Mutations in a minibinder against a Rhodococcus TetR family regulator

The binder covers a broad, mostly helical surface of a Rhodococcus TetR family transcriptional regulator, where aliphatic and aromatic side chains lie among polar and charged ones. All structures and binding effects described here are computed, and none has been measured.

Target sequence: MVERIVDAGRTVLLERGYDGASTNRIAEKAHISPGSLYQYFPNKDAIVAEVVDRWTSELHTRISRVFTTALESPAEDLSVRGTLLELLDALGENPRLLRVLIEELPKNSDSRLSDFEKRIDALLGMWLRFHLTDRGGRPVDAIAWMLVRTVENVAVSYVLEQPDIAREQVADELTAMVTAYLREMTSLS

The starting design has 63 residues in three helices: MFGSYIVLLLIMIFAKNTGNFKKYKEPLKKIHDILEEAEETGDDEAFDKLEEELEKEFKKKAS

This is the structural model for those sequences.
Amino acid sequence: MVERIVDAGRTVLLERGYDGASTNRIAEKAHISPGSLYQYFPNKDAIVAEVVDRWTSELHTRISRVFTTALESPAEDLSVRGTLLELLDALGENPRLLRVLIEELPKNSDSRLSDFEKRIDALLGMWLRFHLTDRGGRPVDAIAWMLVRTVENVAVSYVLEQPDIAREQVADELTAMVTAYLREMTSLS
Amino acid sequence: MFGSYIVLLLIMIFAKNTGNFKKYKEPLKKIHDILEEAEETGDDEAFDKLEEELEKEFKKKAS
């Protein structure tokens, strides 16, 4: 059964990492023959992709709820800080699967640098243009690209590197850094 | 992968910095809903809708 194979695949990934995961080890963990496994999945990458897709789907659901709660909350201060803390907690729930997603799973390179991600950056660029007013010369598209990567990569790096820094300190300092930058840009208008 | 949520967070930080977070709540809810649709489908049409919604919201402020 697909569920049994995927659960075994998750367990083997967590115990041995991506390189240590094989269809034979997954079949052993699932208590089935390798031949039976191939009736459901063509190779280990198909199994790993399903494990990661299910985890990512759960992660998206959790993060979406964080934003829904924040946007419905009357407390503005709790909305922003709480949202960033909950994002770090969500990403940090399973740092091994995050590492598989970010660093280990063989990539369809088009999906990571897809037109979707370019559209996301462009949305922030459009928002900045509406709020910076006509300043001339500010590299709005570069700023948008940089802000998204700065926040995303700091959050991911914090989870994957596990530095000896409290998550509250990272959330507070990252928020302060972005706030100061945005104030500088908007106060000159 | 998480870029859509990062953009939402950045706009929320901006909205708080203006002192007028309430003004941006409904636009942010709309952006969130459309980004969820775009994430699920990978559909450029959802993005076109989102860009139109943003232009409308910011044009209303300018008038």
């Amino acid at each position: 059964m697909v569920e049994r194979i995927v659960d075994a695949g998750r367990t083997v990934l967590l115990e041995r990492g991506y390189d240590g995961a094989s269809t034979n080890r997954i079949a052993e963990k699932a208590h089935i023959s390798p031949g039976s496994l191939y009736q459901y999945f063509p190779n280990k990458d198909a199994i790993v992709a399903e494990v990661v897709d299910r985890w990512t789907s759960e992660l998206h659901t959790r993060i979406s709820r964080v934003f829904t709660t924040a946007l419905e909350s009357p407390a503005e201060d709790l909305s922003v800080r709480g949202t960033l803390l909950e994002l770090l907690d969500a990403l940090g729930e399973n740092p091994r699967l995050l590492r598989v997603l970010i660093e280990e799973l063989p990539k369809n390179s088009d999906s990571r640098l897809s037109d979707f991600e370019k559209r996301i950056d462009a949305l922030l660029g459009m928002w900045l243009r509406f709020h910076l007013t006509d300043r001339g010369g500010r590299p709005v598209d570069a700023i948008a690209w940089m802000l998204v990567r700065t926040v995303e990569n700091v959050a991911v790096s914090y989870v994957l590197e596990q530095p000896d820094i409290a998550r509250e300190q990272v959330a507070d300092e990252l928020t302060a850094m972005v706030t100061a930058y945005l104030r500088e840009m908007t106060s000159l208008s | 992968m998480f870029g859509s949520y990062i953009v939402l967070l950045l706009i929320m930080i901006f909205a708080k910095n203006t002192g007028n977070f309430k003004k941006y709540k409904e636009p942010l809810k709309k952006i969130h809903d459309i980004l969820e649709e775009a994430e699920e489908t990978g559909d450029d049409e959802a993005f076109d809708k989102l860009e139109e919604e943003l232009e409308k919201e910011f044009k209303k402020k300018a008038s």

Each round mutates the running best and is compared with it. Mutations always refer to the binder.

In our computational screen, round 1, S4A+V7E, is predicted to weaken binding. Binder V7, in the first helix, lies against target I120 and L124. Glutamate brings a charge into this greasy patch, close to the like charge of target D121, which probably outweighs the closer fit of A4 against target I120.

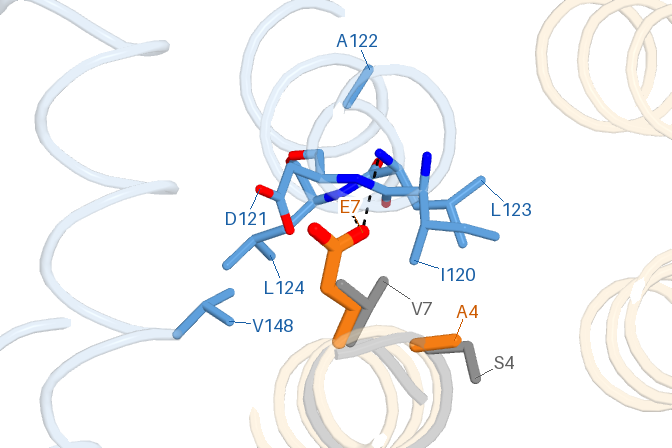
S4A and V7E near target I120, D121 and L124, with old side chains in gray, new ones in orange and target residues in blue. These views use one predicted model apiece and draw its polar contacts as dashes; the text goes by what most predictions agree on, which may be fewer bonds.

The F2Y+L10F+K16E variant of round 2 is expected to lose affinity. In the binder's N-terminal loop, Y2 keeps target L59 and I63 but loses L91. In the first helix, F10 trades target V148 for V151, and E16 loses target D77. Binder V7 also leaves its patch, so the larger side chains may crowd the interface, though no single mutation can be blamed.

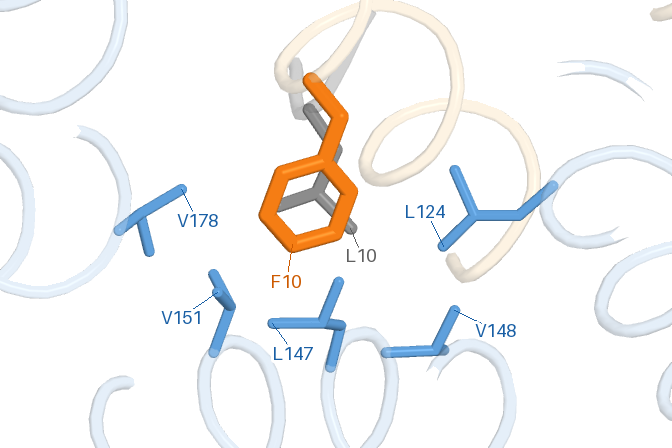
L10F among target L124, L147, V148, V151 and V178.

In terms of predicted binding, Y5F+I13V in round 3 is neither a gain nor a loss, and the start remains the running best. Binder F5 gives up the tyrosine's hydrogen bonds to target H60 but still touches H60, I63, S64 and F67. Binder V13 adds target T179 and L182. Either the hydroxyl matters little or the two changes offset each other.

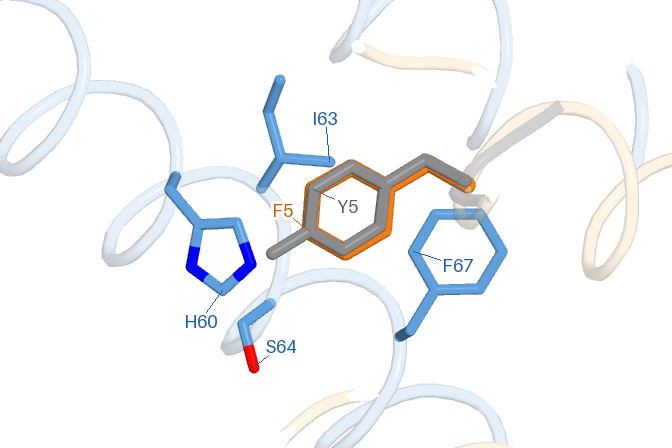
Y5F beside target H60, I63, S64 and F67.

I'd call round 4, L9S+F14N, a heavy loser for predicted binding. Binder L9 rests on target F67 and T83, and binder F14 on target W127, H131 and T186. Serine gains a hydrogen bond to the F67 backbone, but asparagine loses all three of the ring's partners and the binder shifts. Small polar groups seem poor replacements for this much hydrophobic surface.

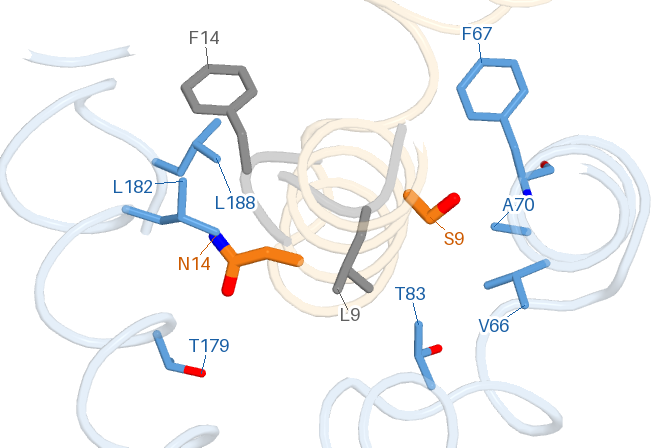
L9S and F14N with target F67, T83, T179 and L182.

What E51Q+F58D does to modelled binding in round 5 is weaken it. In the third helix, Q51 loses the salt bridge to target R119. Binder F58 sits against target W127, F130 and H131, whereas aspartate retains only F130, and the binder moves. A carboxylate plausibly suits these rings poorly, although the mutations are not separated.

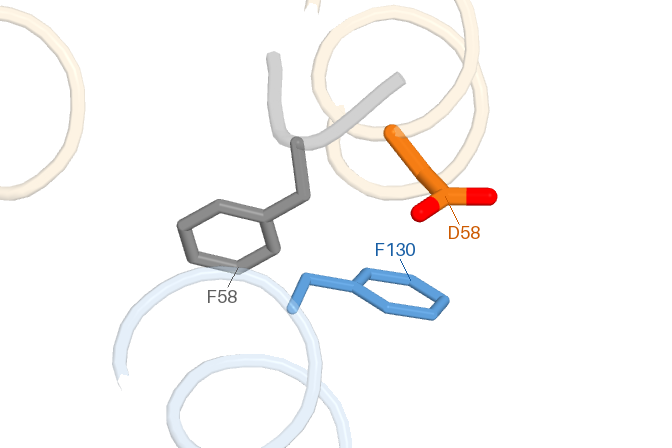
F58D near target F130, with the old binder laid onto the new pose.

In round 6, our screen predicts that L8I+D48P leaves binding about unchanged, so it is not kept. Binder I8 meets target F67 just as leucine does. The salt bridges from binder positions 44 and 48 to target R119 both disappear, which suggests that they contribute little.

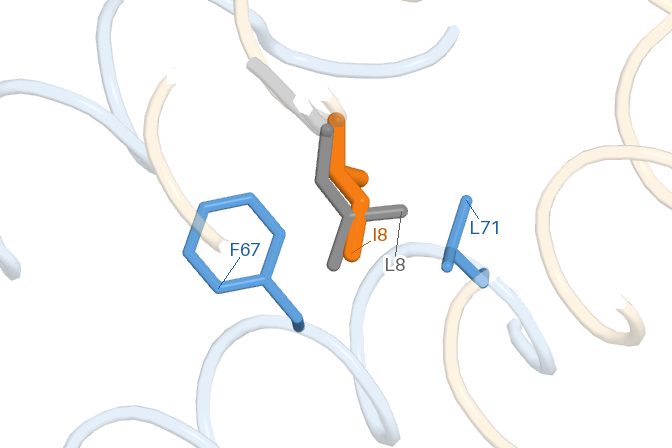
L8I beside target F67 and L71.

The E55A+F58M variant of round 7 is expected to keep roughly the affinity of the running best and is set aside. Binder position 55 only grazes target M126 with either residue. Binder M58 holds target W127 and F130 and exchanges H131 for M126, so a flexible hydrophobic chain apparently can stand in for the ring.

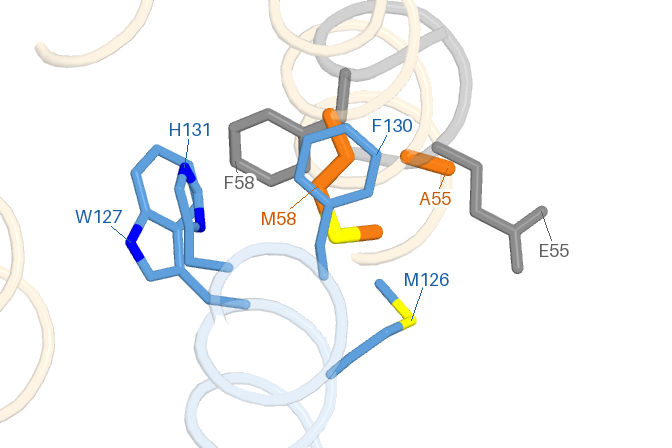
F58M and E55A with target M126, W127, F130 and H131.

For predicted binding, K25I+E36H+D48N in round 8 is about level with the running best, which stays. In the second helix, I25 loses hydrogen bonds to the backbone of target L71 and S73, and H36 loses one to target S64. Binder N48 turns a salt bridge with target R119 into a hydrogen bond. These polar links appear dispensable, perhaps because water competes for them.

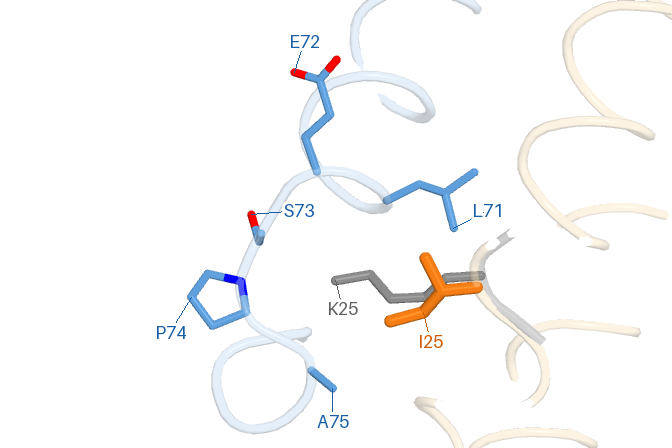
K25I beside the target stretch from L71 to A75.

I'd call round 9, I11M+D44I+F47L, a winner for predicted binding, and it becomes the running best. Binder I11 touches only target W127, while methionine also reaches L123 and L124. Binder I44 replaces a salt bridge to target R119 with close contact against D115, F116 and R119. Binder L47 keeps target F116, R119 and I120 but releases L123. Broader nonpolar coverage is a likely explanation, with the credit shared.

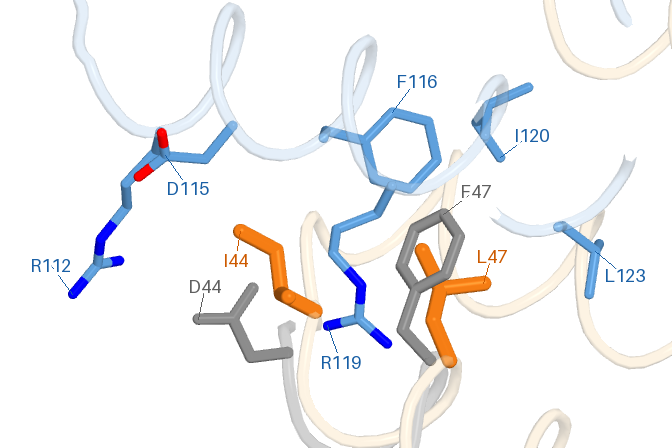
F47L and D44I near target D115, F116, R119, I120 and L123.

What A38S+E55L does to computed binding in round 10 is leave it about as is, and neither mutation is retained. Binder S38 touches target F116 as alanine does. Binder L55 settles against target M126 and F130, where glutamate only brushes F130, but the added contact brings no evident benefit.

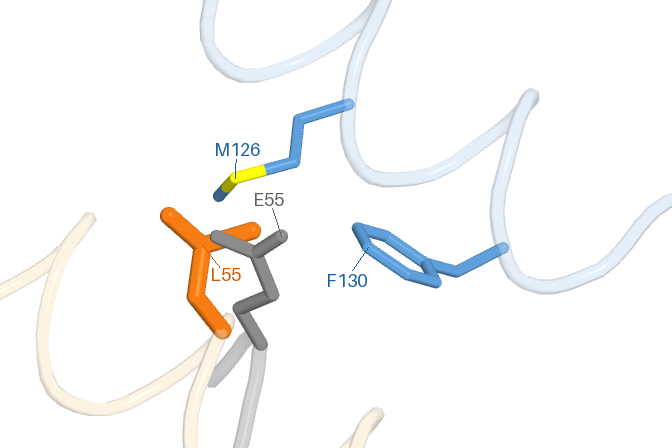
E55L beside target M126 and F130.

Our screen predicts that M11S+E39H, in round 11, weakens binding. Binder S11 keeps target W127 but falls short of L123 and L124, and binder L28 and I31 lose W127. Binder H39 has the same target neighbours as glutamate, H60 and F116. The contacts therefore point to position 11, where a long hydrophobic chain seems useful.

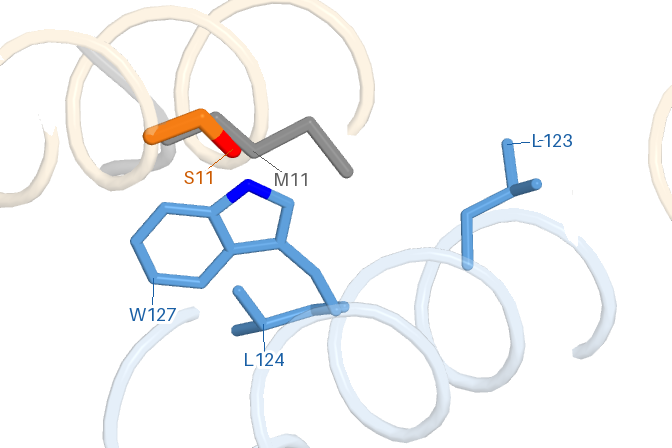
M11S with target L123, L124 and W127.

The F2Y+K25P+F58M variant of round 12 is predicted to lose affinity. Binder Y2 leaves target I63, L91 and L101, P25 has no lasting contact, and M58 keeps only target F130 as the binder shifts. Since F58M is tolerated in round 7, suspicion falls on a hydroxyl in a nonpolar pocket or a proline in the second helix.

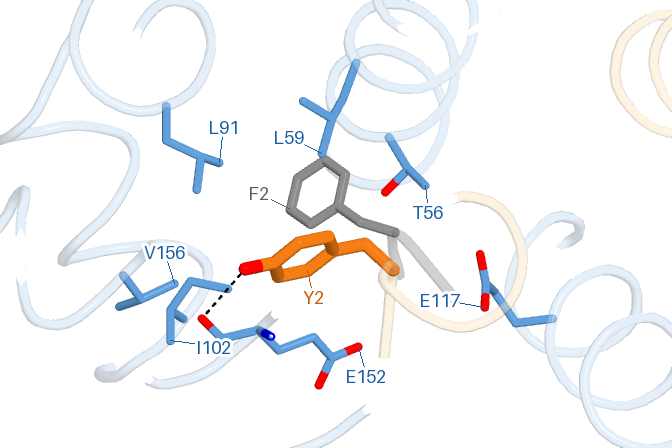
F2Y near target L59, L91 and E152.

In terms of modelled binding, M12R+F14Y in round 13 is a step backward. Binder M12 lies against target F67, L71 and L78, and arginine abandons all three for S79. Binder Y14 keeps target W127 and H131 and adds a hydrogen bond to H131, so the vacated hydrophobic patch is the likelier cause.

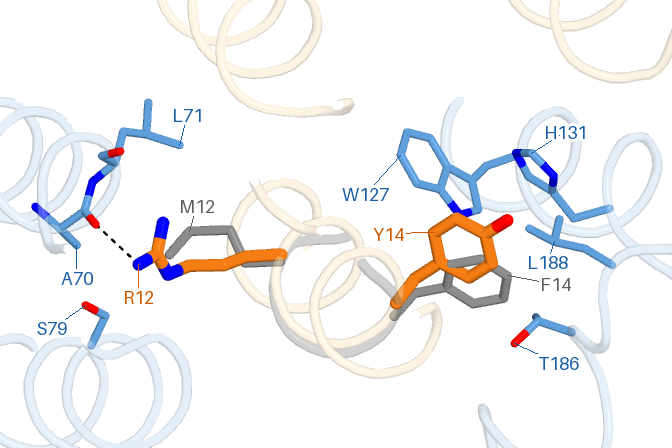
M12R and F14Y with target L71, S79, W127, H131 and T186.

I'd call round 14, E39R+E51Q, a winner for predicted binding, and both mutations are carried forward. Binder R39 touches target H60 and F116, as glutamate does. Binder Q51 keeps target M126 but loses the salt bridge to R119. These contacts do not explain the gain, though the binder's reduced negative charge may play a part. The result also suggests that F58D is the costly mutation in round 5.

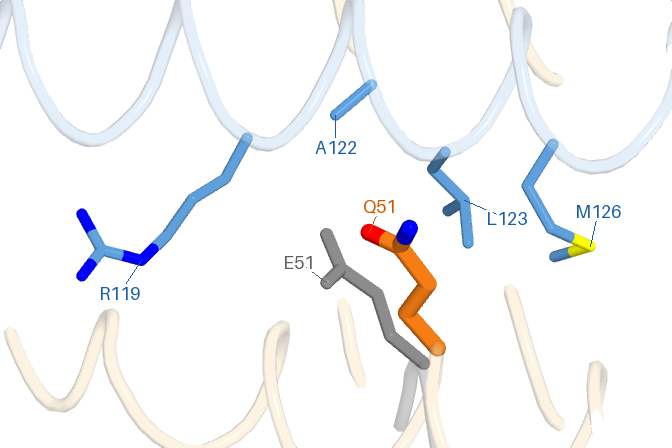
E51Q near target R119, L123 and M126.

What F2H+K29H+L50V does to predicted binding in round 15 is weaken it sharply. Binder F2 fills a pocket of target L59, H60, I63, L91, L98 and L101, and its backbone forms a hydrogen bond to target E152. The more polar histidine holds none of these. Binder H29 and V50 keep target L71 and L123, respectively, so the emptied pocket probably accounts for the loss.

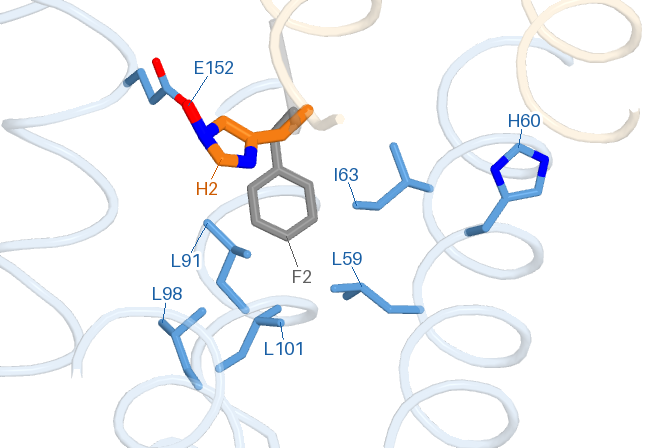
F2H with target L59, H60, I63, L91, L98, L101 and E152.

In our computational screen, round 16, F21Q+K23L, is predicted to weaken binding. Binder F21, in the second helix, covers target A75 and L78, whereas glutamine finds no stable partner. Position 23 stays clear of the target with either residue. The binder shifts, consistent with the loss of a hydrophobic anchor.

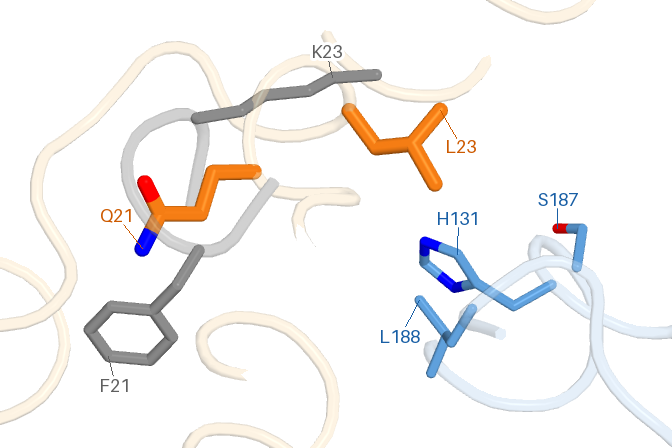
F21Q and K23L with target H131, S187 and L188, the old binder laid onto the new pose.

The M12F+F21I+L54K variant of round 17 is expected to lose affinity. Binder F12 keeps the methionine's partners and adds target A70 and T83. Binder I21 still meets target A75 and L78, and K54 still meets target M126. The contacts offer no clear explanation, although a poorer fit or a new charge beside M126 could be responsible.

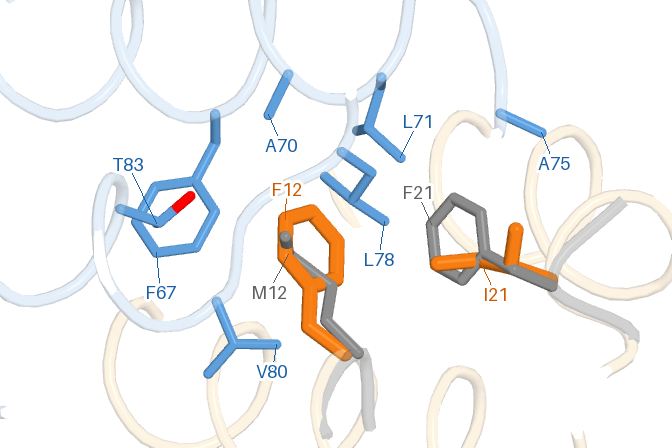
M12F and F21I among target F67, A70, L71, A75, L78 and T83.

In terms of predicted binding, F2D+I6H+I44A in round 18 is a large step backward. Binder D2 trades the whole hydrophobic pocket for a hydrogen bond to target H60. Binder H6 loses target V148, and A44 loses target D115 and F116 and scarcely reaches R119. All three remove nonpolar contact, and each may contribute.

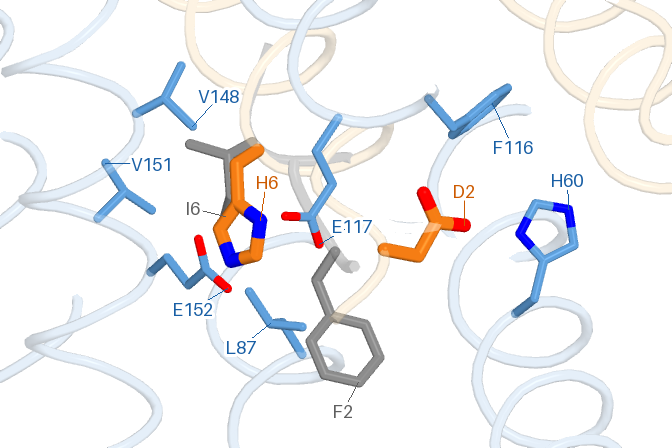
F2D and I6H near target H60, V148, V151 and E152.

The best design overall comes from round 14 and carries I11M+E39R+D44I+F47L+E51Q. It is predicted to bind far better than the start, with a confidently modelled interface.

Final sequence: MFGSYIVLLLMMIFAKNTGNFKKYKEPLKKIHDILEEARETGDIEALDKLQEELEKEFKKKAS

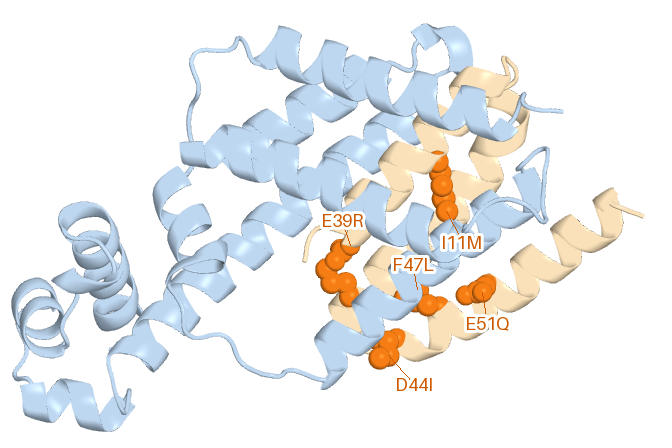
The whole final complex, with the target in pale blue, the binder in pale orange and side chains that differ from the start as orange spheres.

The predictions favor a binder that covers this target with well-fitted hydrophobic side chains, although every round combines mutations and individual roles remain inferences. Binder position 2 is best left as phenylalanine, in the pocket around target L59, I63 and L91, since every variant with tyrosine, histidine or aspartate there fares worse. The first helix carries much of the interface, with aliphatic residues at 6, 7, 9 and 10, methionine at 11 against target L123, L124 and W127, methionine at 12 against target F67 and L71, and a ring at 14 against target W127 and H131.

Further along the binder, the models favor phenylalanine at 21, aliphatic residues at 44 and 47 beside target F116, and phenylalanine or methionine at 58. Arginine at 39 and glutamine at 51 are favored as a pair, while salt bridges to target R119 and the polar links from binder 25 and 36 appear expendable. The changes to avoid are charged or small polar groups at the hydrophobic positions, an acid near target D121, and bulkier rings at binder 10 or 12, which appear only in variants predicted to bind less well.